# Minibinder mutations against D-ribose pyranase

The target is D-ribose pyranase from Mycoplasmopsis pulmonis.

Target sequence: MYNQDFQIINTTLNETLSRIQTNQKIVVCDPYFPIPVGANILDLSLIANVPSFKQLMFLIIENLHIKALVLSNEIKEHNYDYLAYLISSKLPISLSNNFEEFKYLSSQNDVVLYVRVGELTPFSNTIVVAGKA

Starting binder sequence: SEREDLEALFEELLAEVQQEAERRAEEYGEDEEMVPLLRDPEFQKELKKSFFEIERLRRRLRRQQ

Structure prediction before any mutation:
Amino acid sequence: MYNQDFQIINTTLNETLSRIQTNQKIVVCDPYFPIPVGANILDLSLIANVPSFKQLMFLIIENLHIKALVLSNEIKEHNYDYLAYLISSKLPISLSNNFEEFKYLSSQNDVVLYVRVGELTPFSNTIVVAGKA
Amino acid sequence: SEREDLEALFEELLAEVQQEAERRAEEYGEDEEMVPLLRDPEFQKELKKSFFEIERLRRRLRRQQ
């Protein structure tokens, strides 16, 4: 039936990816990220580090046309491996000046979904900006 | 070989991201610290590892389609 290694089966995520408009955003975040009250949340965290940040980001990158990724500057010092991973995806990347600016950018009304993963490594947070379909 | 192909593609990636980082820093003053980071041998090693991981997954995906 479904024998693709990389098929997304989560209904909420599939619906979001099919409906998202250019310049709307998805925030992929760790369990401690302060998600705004009233936000649309898909909590995929199960146990520590499951699902991993890399796993979820790969699935989104392969299933959405992405205009840009926004990361907080602190990732350079605290999550070097994941910064390298995201740069390797060949997508445009910008760094916010700091985590406070990242939180501001991630709290705007153009964010359609927050996806919480189990990743406990610091600064495992990314704003995904949708491009044209 | 696959490894030789991936090595060549990685060198292209590295050159492209270095060039873009230098352009952004020079033209817009943006993300200036990315320029030395992308030239750091330890970061390049991690970047190469990540690139190989991603590209191998993409090739598996393409073969399954």
């Amino acid at each position: 039936m479904y024998n693709q290694d990389f098929q997304i089966i989560n209904t909420t995520l599939n619906e979001t990816l099919s409906r998202i408009q250019t310049n709307q955003k998805i925030v992929v975040c760790d369990p401690y990220f302060p998600i705004p009250v009233g936000a649309n949340i898909l909590d995929l965290s199960l146990i520590a580090n499951v699902p991993s940040f890399k796993q979820l980001m790969f699935l989104i990158i392969e299933n959405l046309h992405i205009k840009a990724l926004v990361l907080s500057n602190e990732i350079k010092e605290h999550n070097y491996d994941y910064l390298a991973y995201l740069i390797s995806s060949k997508l445009p990347i910008s760094l916010s000046n700091n985590f406070e600016e990242f939180k501001y950018l991630s709290s705007q009304n153009d964010v359609v979904l927050y996806v919480r993963v189990g990743e406990l490594t610091p600064f495992s947070n990314t704003i995904v900006v949708a491009g044209k379909a | 070989s696959e490894r030789e192909d991936l090595e060549a593609l990685f060198e292209e990636l590295l050159a492209e991201v270095q060039q873009e980082a230098e352009r952004r820093a020079e033209e817009y003053g943006e993300d200036e610290e990315m320029v030395p980071l992308l030239r750091d041998p330890e970061f390049q090693k991690e970047l190469k590892k990540s690139f190989f991981e991603i590209e191998r997954l993409r090739r598996r995906l393409r073969r399954q389609q």

All structures and effects on binding here are computed predictions, not measurements.

## Binder helix 3 and its neighbours

What happens when the starting binder, the first baseline, receives p.Ile54Phe and p.Gln64Ala? In helix 3, Ile54 rests on target Tyr85 and Ser88, while Gln64 grazes target Asn3 and Asp5.

Result: Predicted binding is much stronger, and this mutant becomes the baseline. Phe54 keeps both contacts and adds target Phe58, Ile61 and Ser89; Ala64 has no steady partner. The ring probably fills a largely hydrophobic patch better, though the mutations are not tested separately.

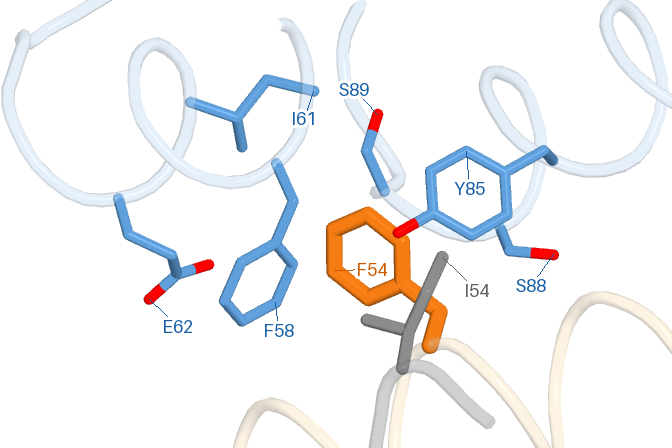
Binder p.Ile54Phe near target Phe58, Ile61 and Tyr85, with the old side chain gray, the new one orange and target residues blue. Throughout, dashed lines are the polar contacts of just the one model drawn; only those that persist from model to model count as bonds in the text.

How do p.Leu13Phe and p.Glu46Val fare? Leu13, in binder helix 1, touches target Lys90. Glu46, in helix 3, lies against target Tyr80 and the like-charged Asp81.

Result: The modelled interface improves, and both mutations join the baseline. Phe13 contacts target Ile87, Ser88 and Lys90, and Val46 stays on Tyr80. Broader packing, relief of charge repulsion or both could be responsible.

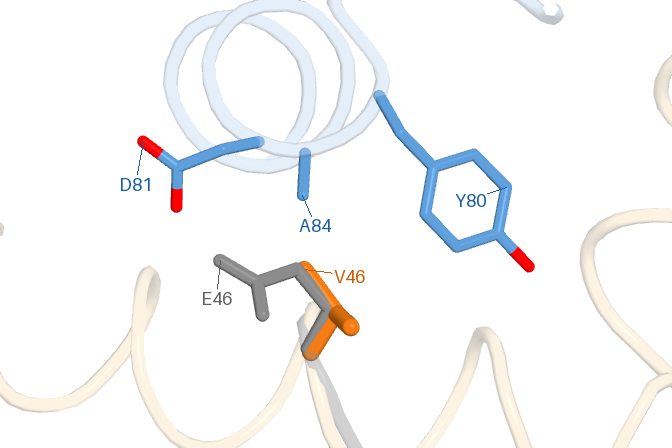
Binder p.Glu46Val beside target Tyr80, Asp81 and Ala84.

What follows from p.Arg60Pro and p.Arg63Met, near the end of helix 3? Binder Arg60 touches target Phe6 and makes a backbone hydrogen bond to Asn3; Arg63 only brushes target Met1 and Asn3.

Result: The predicted effect is strongly negative. Neither new residue holds a contact, and binder Leu57 and Leu61 lose their links to target Phe6 and Asn3, respectively. Proline lacks the amide hydrogen a helix needs, so it may distort this end.

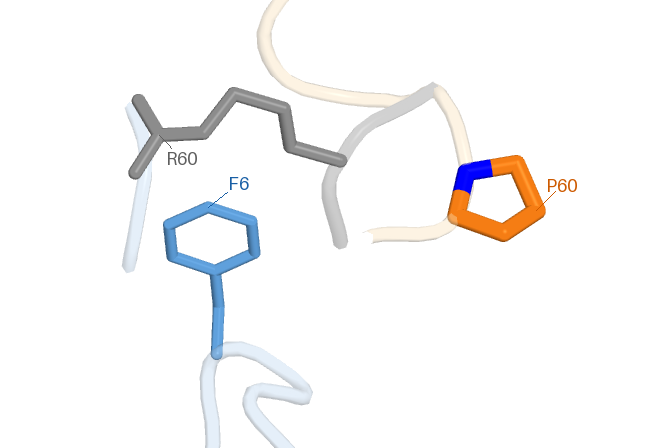
Binder p.Arg60Pro near target Phe6.

What about p.Glu42Leu with p.Leu57Ile, both in helix 3? Binder Glu42 skims target Tyr80, while Leu57 lies against target Phe6 and Phe58.

Result: This mutant is expected to be a much weaker binder. Both positions keep their partners, but binder Arg60 and Leu61 lose their hydrogen bonds to target Asn3. Isoleucine branches close to the backbone and might shift the helix, although the contacts explain little.

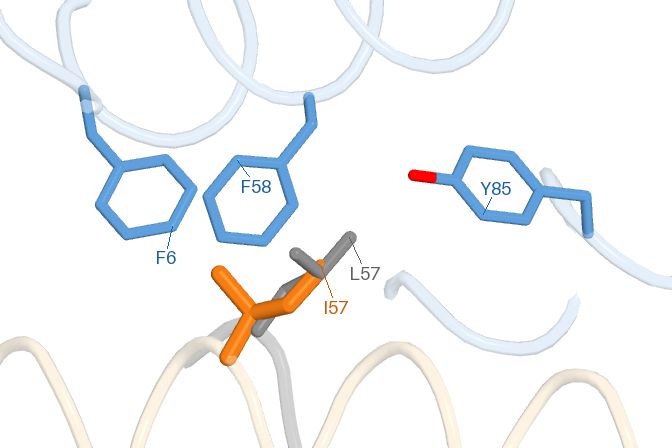
Binder p.Leu57Ile with target Phe6, Phe58 and Tyr85.

## Around target Tyr85 and Ile87

How does the baseline respond to p.Arg24Glu and p.Phe54Arg? Arg24, in binder helix 1, hydrogen-bonds to the backbone of target Ile93. Phe54 sits among target Phe58, Ile61, Tyr85, Ser88 and Ser89.

Result: Predicted binding is weaker. Glu24 has no lasting contact. Arg54 forms hydrogen bonds to target Tyr85 and Ser88 but leaves Phe58 and Ile61. The new polar contacts apparently cannot make up for the lost packing and the missing Ile93 bond.

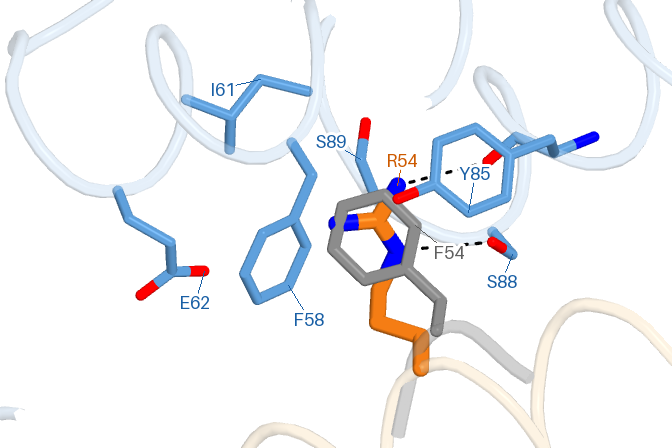
Binder p.Phe54Arg among target Phe58, Ile61, Tyr85, Ser88 and Ser89.

What do p.Leu47Lys and p.Ser50Gly do in helix 3? Binder Leu47 covers target Ala84 and Ile87, and Ser50 meets target Ala84 and Tyr85.

Result: The modelled interface deteriorates sharply. The binder cannot be placed reliably, so its new contacts are unknown. Lysine brings charge to a nonpolar spot, and glycine tends to loosen helices; either could contribute.

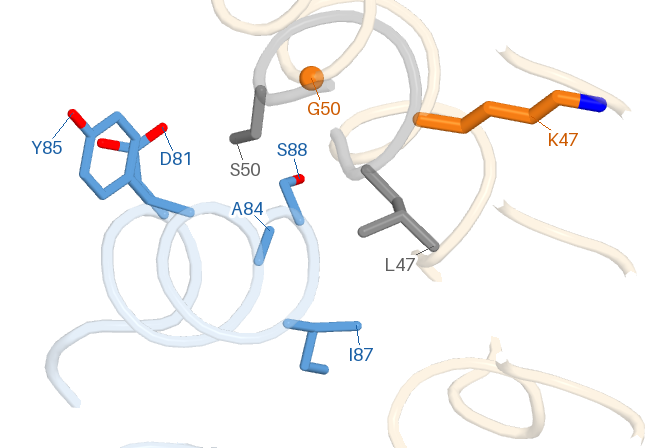
Binder p.Leu47Lys and p.Ser50Gly, laid onto the baseline's pose, near target Ala84, Tyr85 and Ile87.

What is the effect of p.Phe13Tyr and p.Glu33Tyr? Binder Phe13 lies on target Ile87, Ser88 and Lys90. Glu33, in helix 2, forms a salt bridge with target Lys76 and a hydrogen bond with Asn73.

Result: Predicted binding is far weaker. Tyr13 hydrogen-bonds to the target's Ile87 backbone but retains packing only with Lys90. Tyr33 turns to target Ile93 and Leu95, while binder Arg24 and Asp31 lose their bonds to that strand. Losing the charge pair and disturbing the strand contacts may both matter.

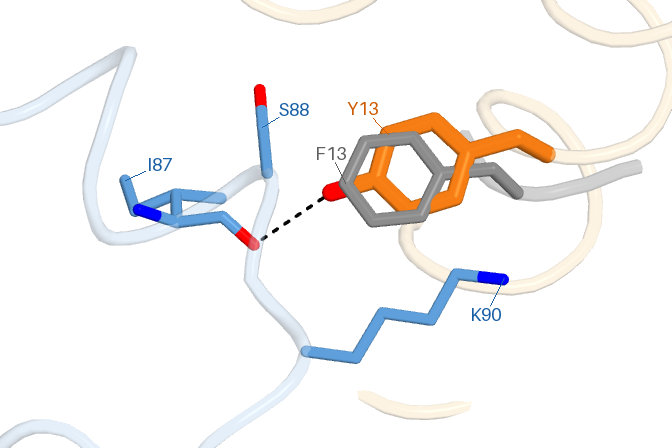
Binder p.Phe13Tyr beside target Ile87, Ser88 and Lys90.

Where do p.Leu37Asp and p.Phe54Val lead? Leu37, in binder helix 2, leans on target Tyr80, and Phe54 spans the patch around target Phe58 and Tyr85.

Result: A large negative effect is predicted. Asp37 makes no stable contact, and Val54 reaches only target Tyr85. Both changes remove hydrophobic surface, which probably leaves the target less well covered.

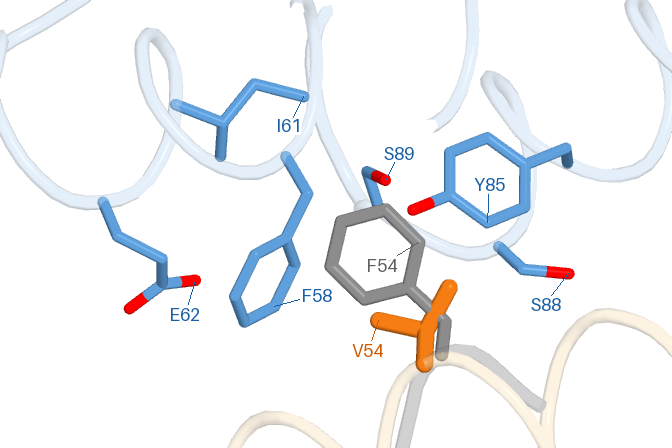
Binder p.Phe54Val near target Phe58, Ile61 and Tyr85.

## Facing target Lys54 and Phe58

How do p.Glu42Ala and p.Leu57Phe compare with the baseline? Binder Glu42 hardly meets target Tyr80, whereas Leu57 contacts target Phe6 and Phe58.

Result: The mutant is expected to be a weaker binder. The partners stay the same, so the contacts do not explain the decline. Here a larger ring finds nothing new to touch.

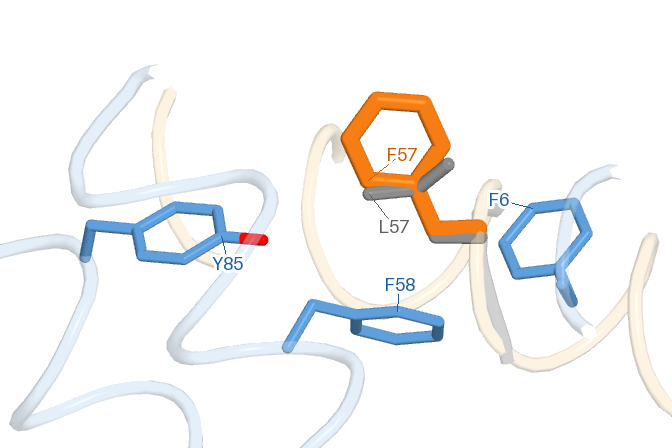
Binder p.Leu57Phe beside target Phe6, Phe58 and Tyr85.

What comes of combining p.Ser50Gly with p.Phe54Ile, which restores the starting residue? Binder Ser50 touches target Ala84 and Tyr85; Phe54 reaches target Phe58, Ile61, Tyr85, Ser88 and Ser89.

Result: The modelled interface deteriorates greatly. Gly50 only grazes the target, Ile54 misses target Phe58 and Ile61, and binder Glu33 loses its salt bridge. All three replacements of Phe54 give up those two partners, suggesting that the ring's reach matters, though each comes with another mutation.

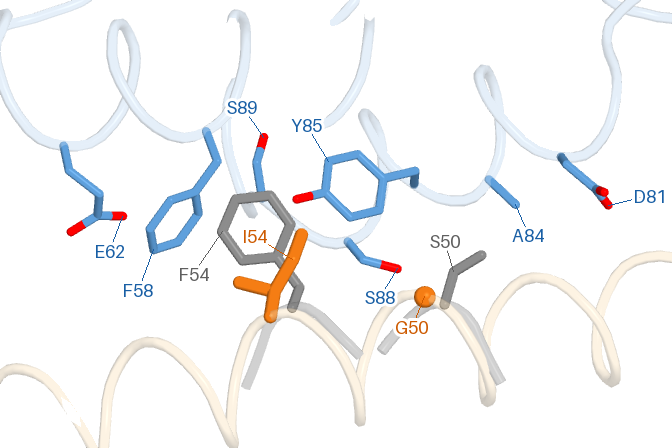
Binder p.Ser50Gly and p.Phe54Ile near target Phe58, Ala84, Tyr85 and Ser88.

What happens with p.Glu53Met and p.Arg58Gly in helix 3? Binder Glu53 pairs with target Lys54 and touches Tyr85. Binder Arg58 pairs with target Glu62, rests on Phe58 and hydrogen-bonds to the Ser89 backbone.

Result: Predicted binding becomes much weaker. Met53 keeps only target Tyr85, and Gly58 has no steady contact. A new salt bridge from binder Glu55 to target Lys90 seems too little to replace the lost charge pairs, and glycine may also destabilize the helix.

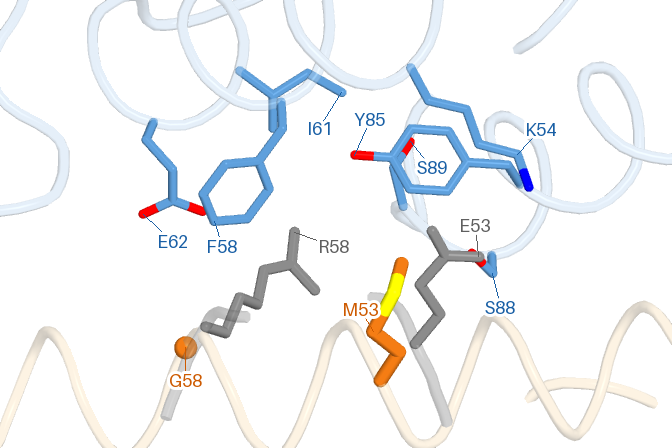
Binder p.Glu53Met and p.Arg58Gly with target Lys54, Phe58, Glu62 and Tyr85.

What does p.Ser50Asn do alone? Binder Ser50 sits against target Ala84 and Tyr85.

Result: The predicted effect is positive, and the mutant becomes the baseline. Asn50 preserves that packing and hydrogen-bonds to target Lys54 and to Asp81, including its backbone. Binder Lys49 and Arg60 gain salt bridges to target Asp81 and Asp5, respectively, although the bonds to Asn3 disappear. The longer amide, both a donor and an acceptor, probably reaches polar partners that serine cannot.

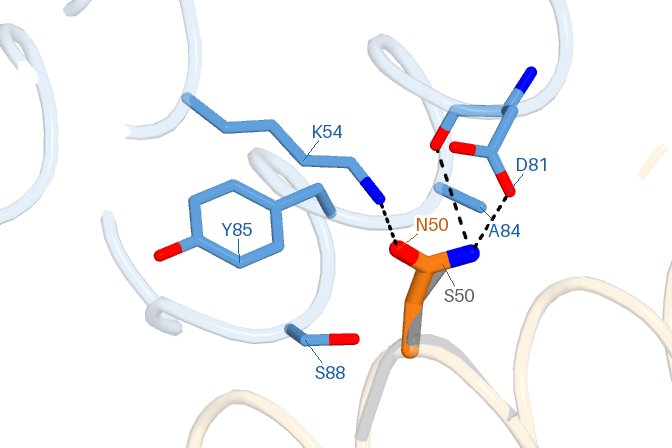
Binder p.Ser50Asn among target Lys54, Asp81, Ala84 and Tyr85.

How does this baseline take p.Leu38Ala and p.Arg58Glu? Leu38, in binder helix 2, just brushes target Ile87. Arg58 contacts target Phe58 and forms a salt bridge with Glu62.

Result: The modelled interface deteriorates. Ala38 loses touch, while Glu58 stays on target Phe58 but faces the like-charged Glu62. Repulsion in place of attraction is a plausible cause, though binder Asp31 and Glu33 also lose hydrogen bonds.

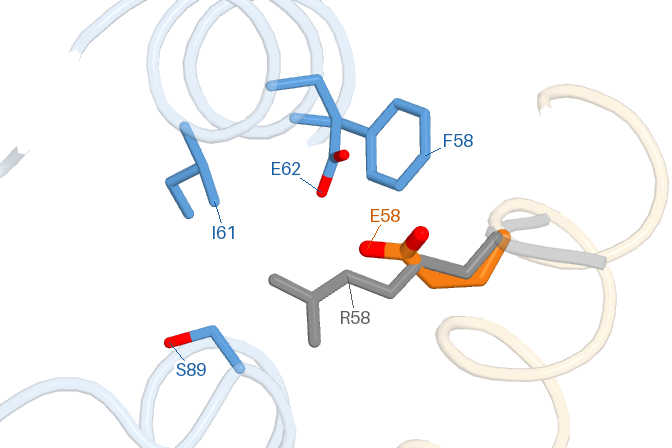
Binder p.Arg58Glu near target Phe58 and Glu62.

## Helix 3 from target Phe6 to Ser88

What is the outcome of p.Leu57Ser with p.Arg60Ala? Binder Leu57 touches target Phe6 and Phe58; Arg60 touches Phe6 and pairs with target Asp5.

Result: Predicted binding is essentially unchanged, and the baseline stays. Ser57 keeps only target Phe58, and Ala60 keeps Phe6 without the salt bridge. Neither large side chain appears essential, so the earlier declines with Ile57 and Phe57 may reflect awkward shape or their accompanying mutations.

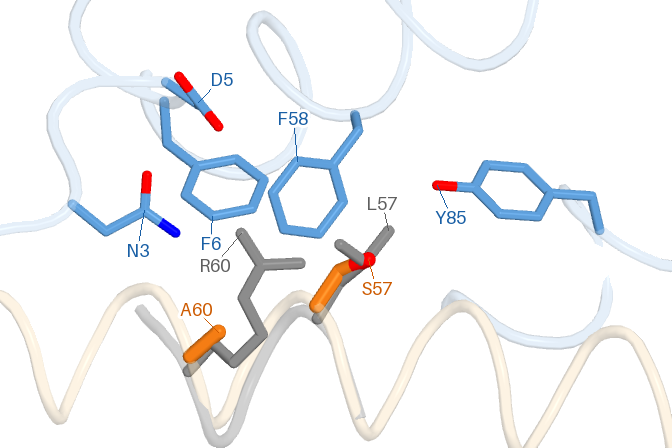
Binder p.Leu57Ser and p.Arg60Ala near target Asp5, Phe6 and Phe58.

And if p.Arg60Ala comes with p.Glu42Gly instead? Binder Arg60 contacts target Asp5 and Phe6, while Glu42 lies at the fringe of target Tyr80.

Result: The predicted effect is neutral, so neither mutation is kept. Gly42 still skims target Tyr80, Ala60 stays on Phe6, and binder Leu61 and Ala64 gain packing on target Phe58 and Phe6, respectively. The Asp5 salt bridge again looks dispensable. This suggests that the earlier loss with Pro60 involves its backbone, or the accompanying Met63, more than the missing arginine.

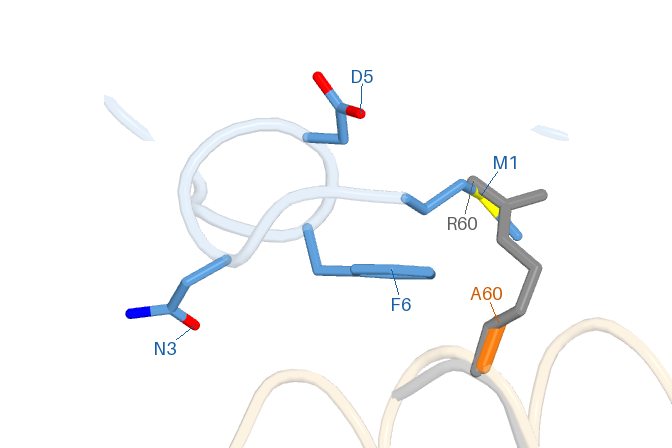
Binder p.Arg60Ala beside target Asn3, Asp5 and Phe6.

What does p.Phe51Leu change on its own? Binder Phe51, in helix 3, lies against target Ser88 and makes a backbone hydrogen bond to it.

Result: This mutant is expected to be a weaker binder. Leu51 keeps both interactions, but binder Arg58 leaves target Phe58, and Arg60 trades its Asp5 salt bridge for a bond to Asn3. The ring may help seat the helix, though the local contacts do not show how.

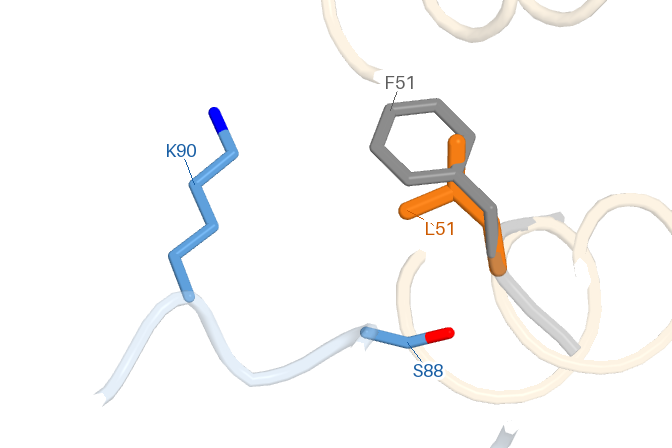
Binder p.Phe51Leu near target Ser88 and Lys90.

## The whole interface

The best design carries p.Leu13Phe, p.Glu46Val, p.Ser50Asn, p.Ile54Phe and p.Gln64Ala. Its interface is modelled with confidence, and its predicted binding is much stronger than that of the starting binder.

Final binder sequence: SEREDLEALFEEFLAEVQQEAERRAEEYGEDEEMVPLLRDPEFQKVLKKNFFEFERLRRRLRRAQ

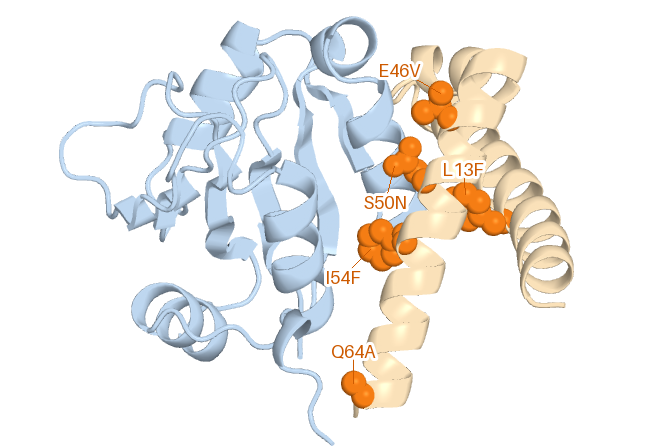
The final complex, with the target pale blue, the binder pale orange and side chains that differ from the start as orange spheres.

The predictions favor broad nonpolar coverage of the target helix running from Tyr80 to Ser89. They prefer phenylalanine at binder position 54, reaching target Phe58 and Ile61, and at 51, over Ser88. Binder Phe13, Met34, Leu37, Phe43, Val46 and Leu47 cover the surface around target Tyr80, Ala84 and Ile87, although Met34 and Phe43 are untested.

Around that core, the predictions favor matched polar groups: binder Asn50 by target Lys54 and Asp81, acidic Glu33 and Glu53 opposite target Lys76 and Lys54, and basic Arg58 opposite target Glu62. Only the preferences at positions 50 and 51 rest on single mutations. Binder positions 42, 57 and 60 tolerate small residues in the pairs tested.

The changes to avoid, on these predictions, are charge at binder positions 37, 47 or 54, smaller side chains at 51 or 54, acid facing target Glu62 or Asp81, glycine at 50 or 58, and proline within helix 3.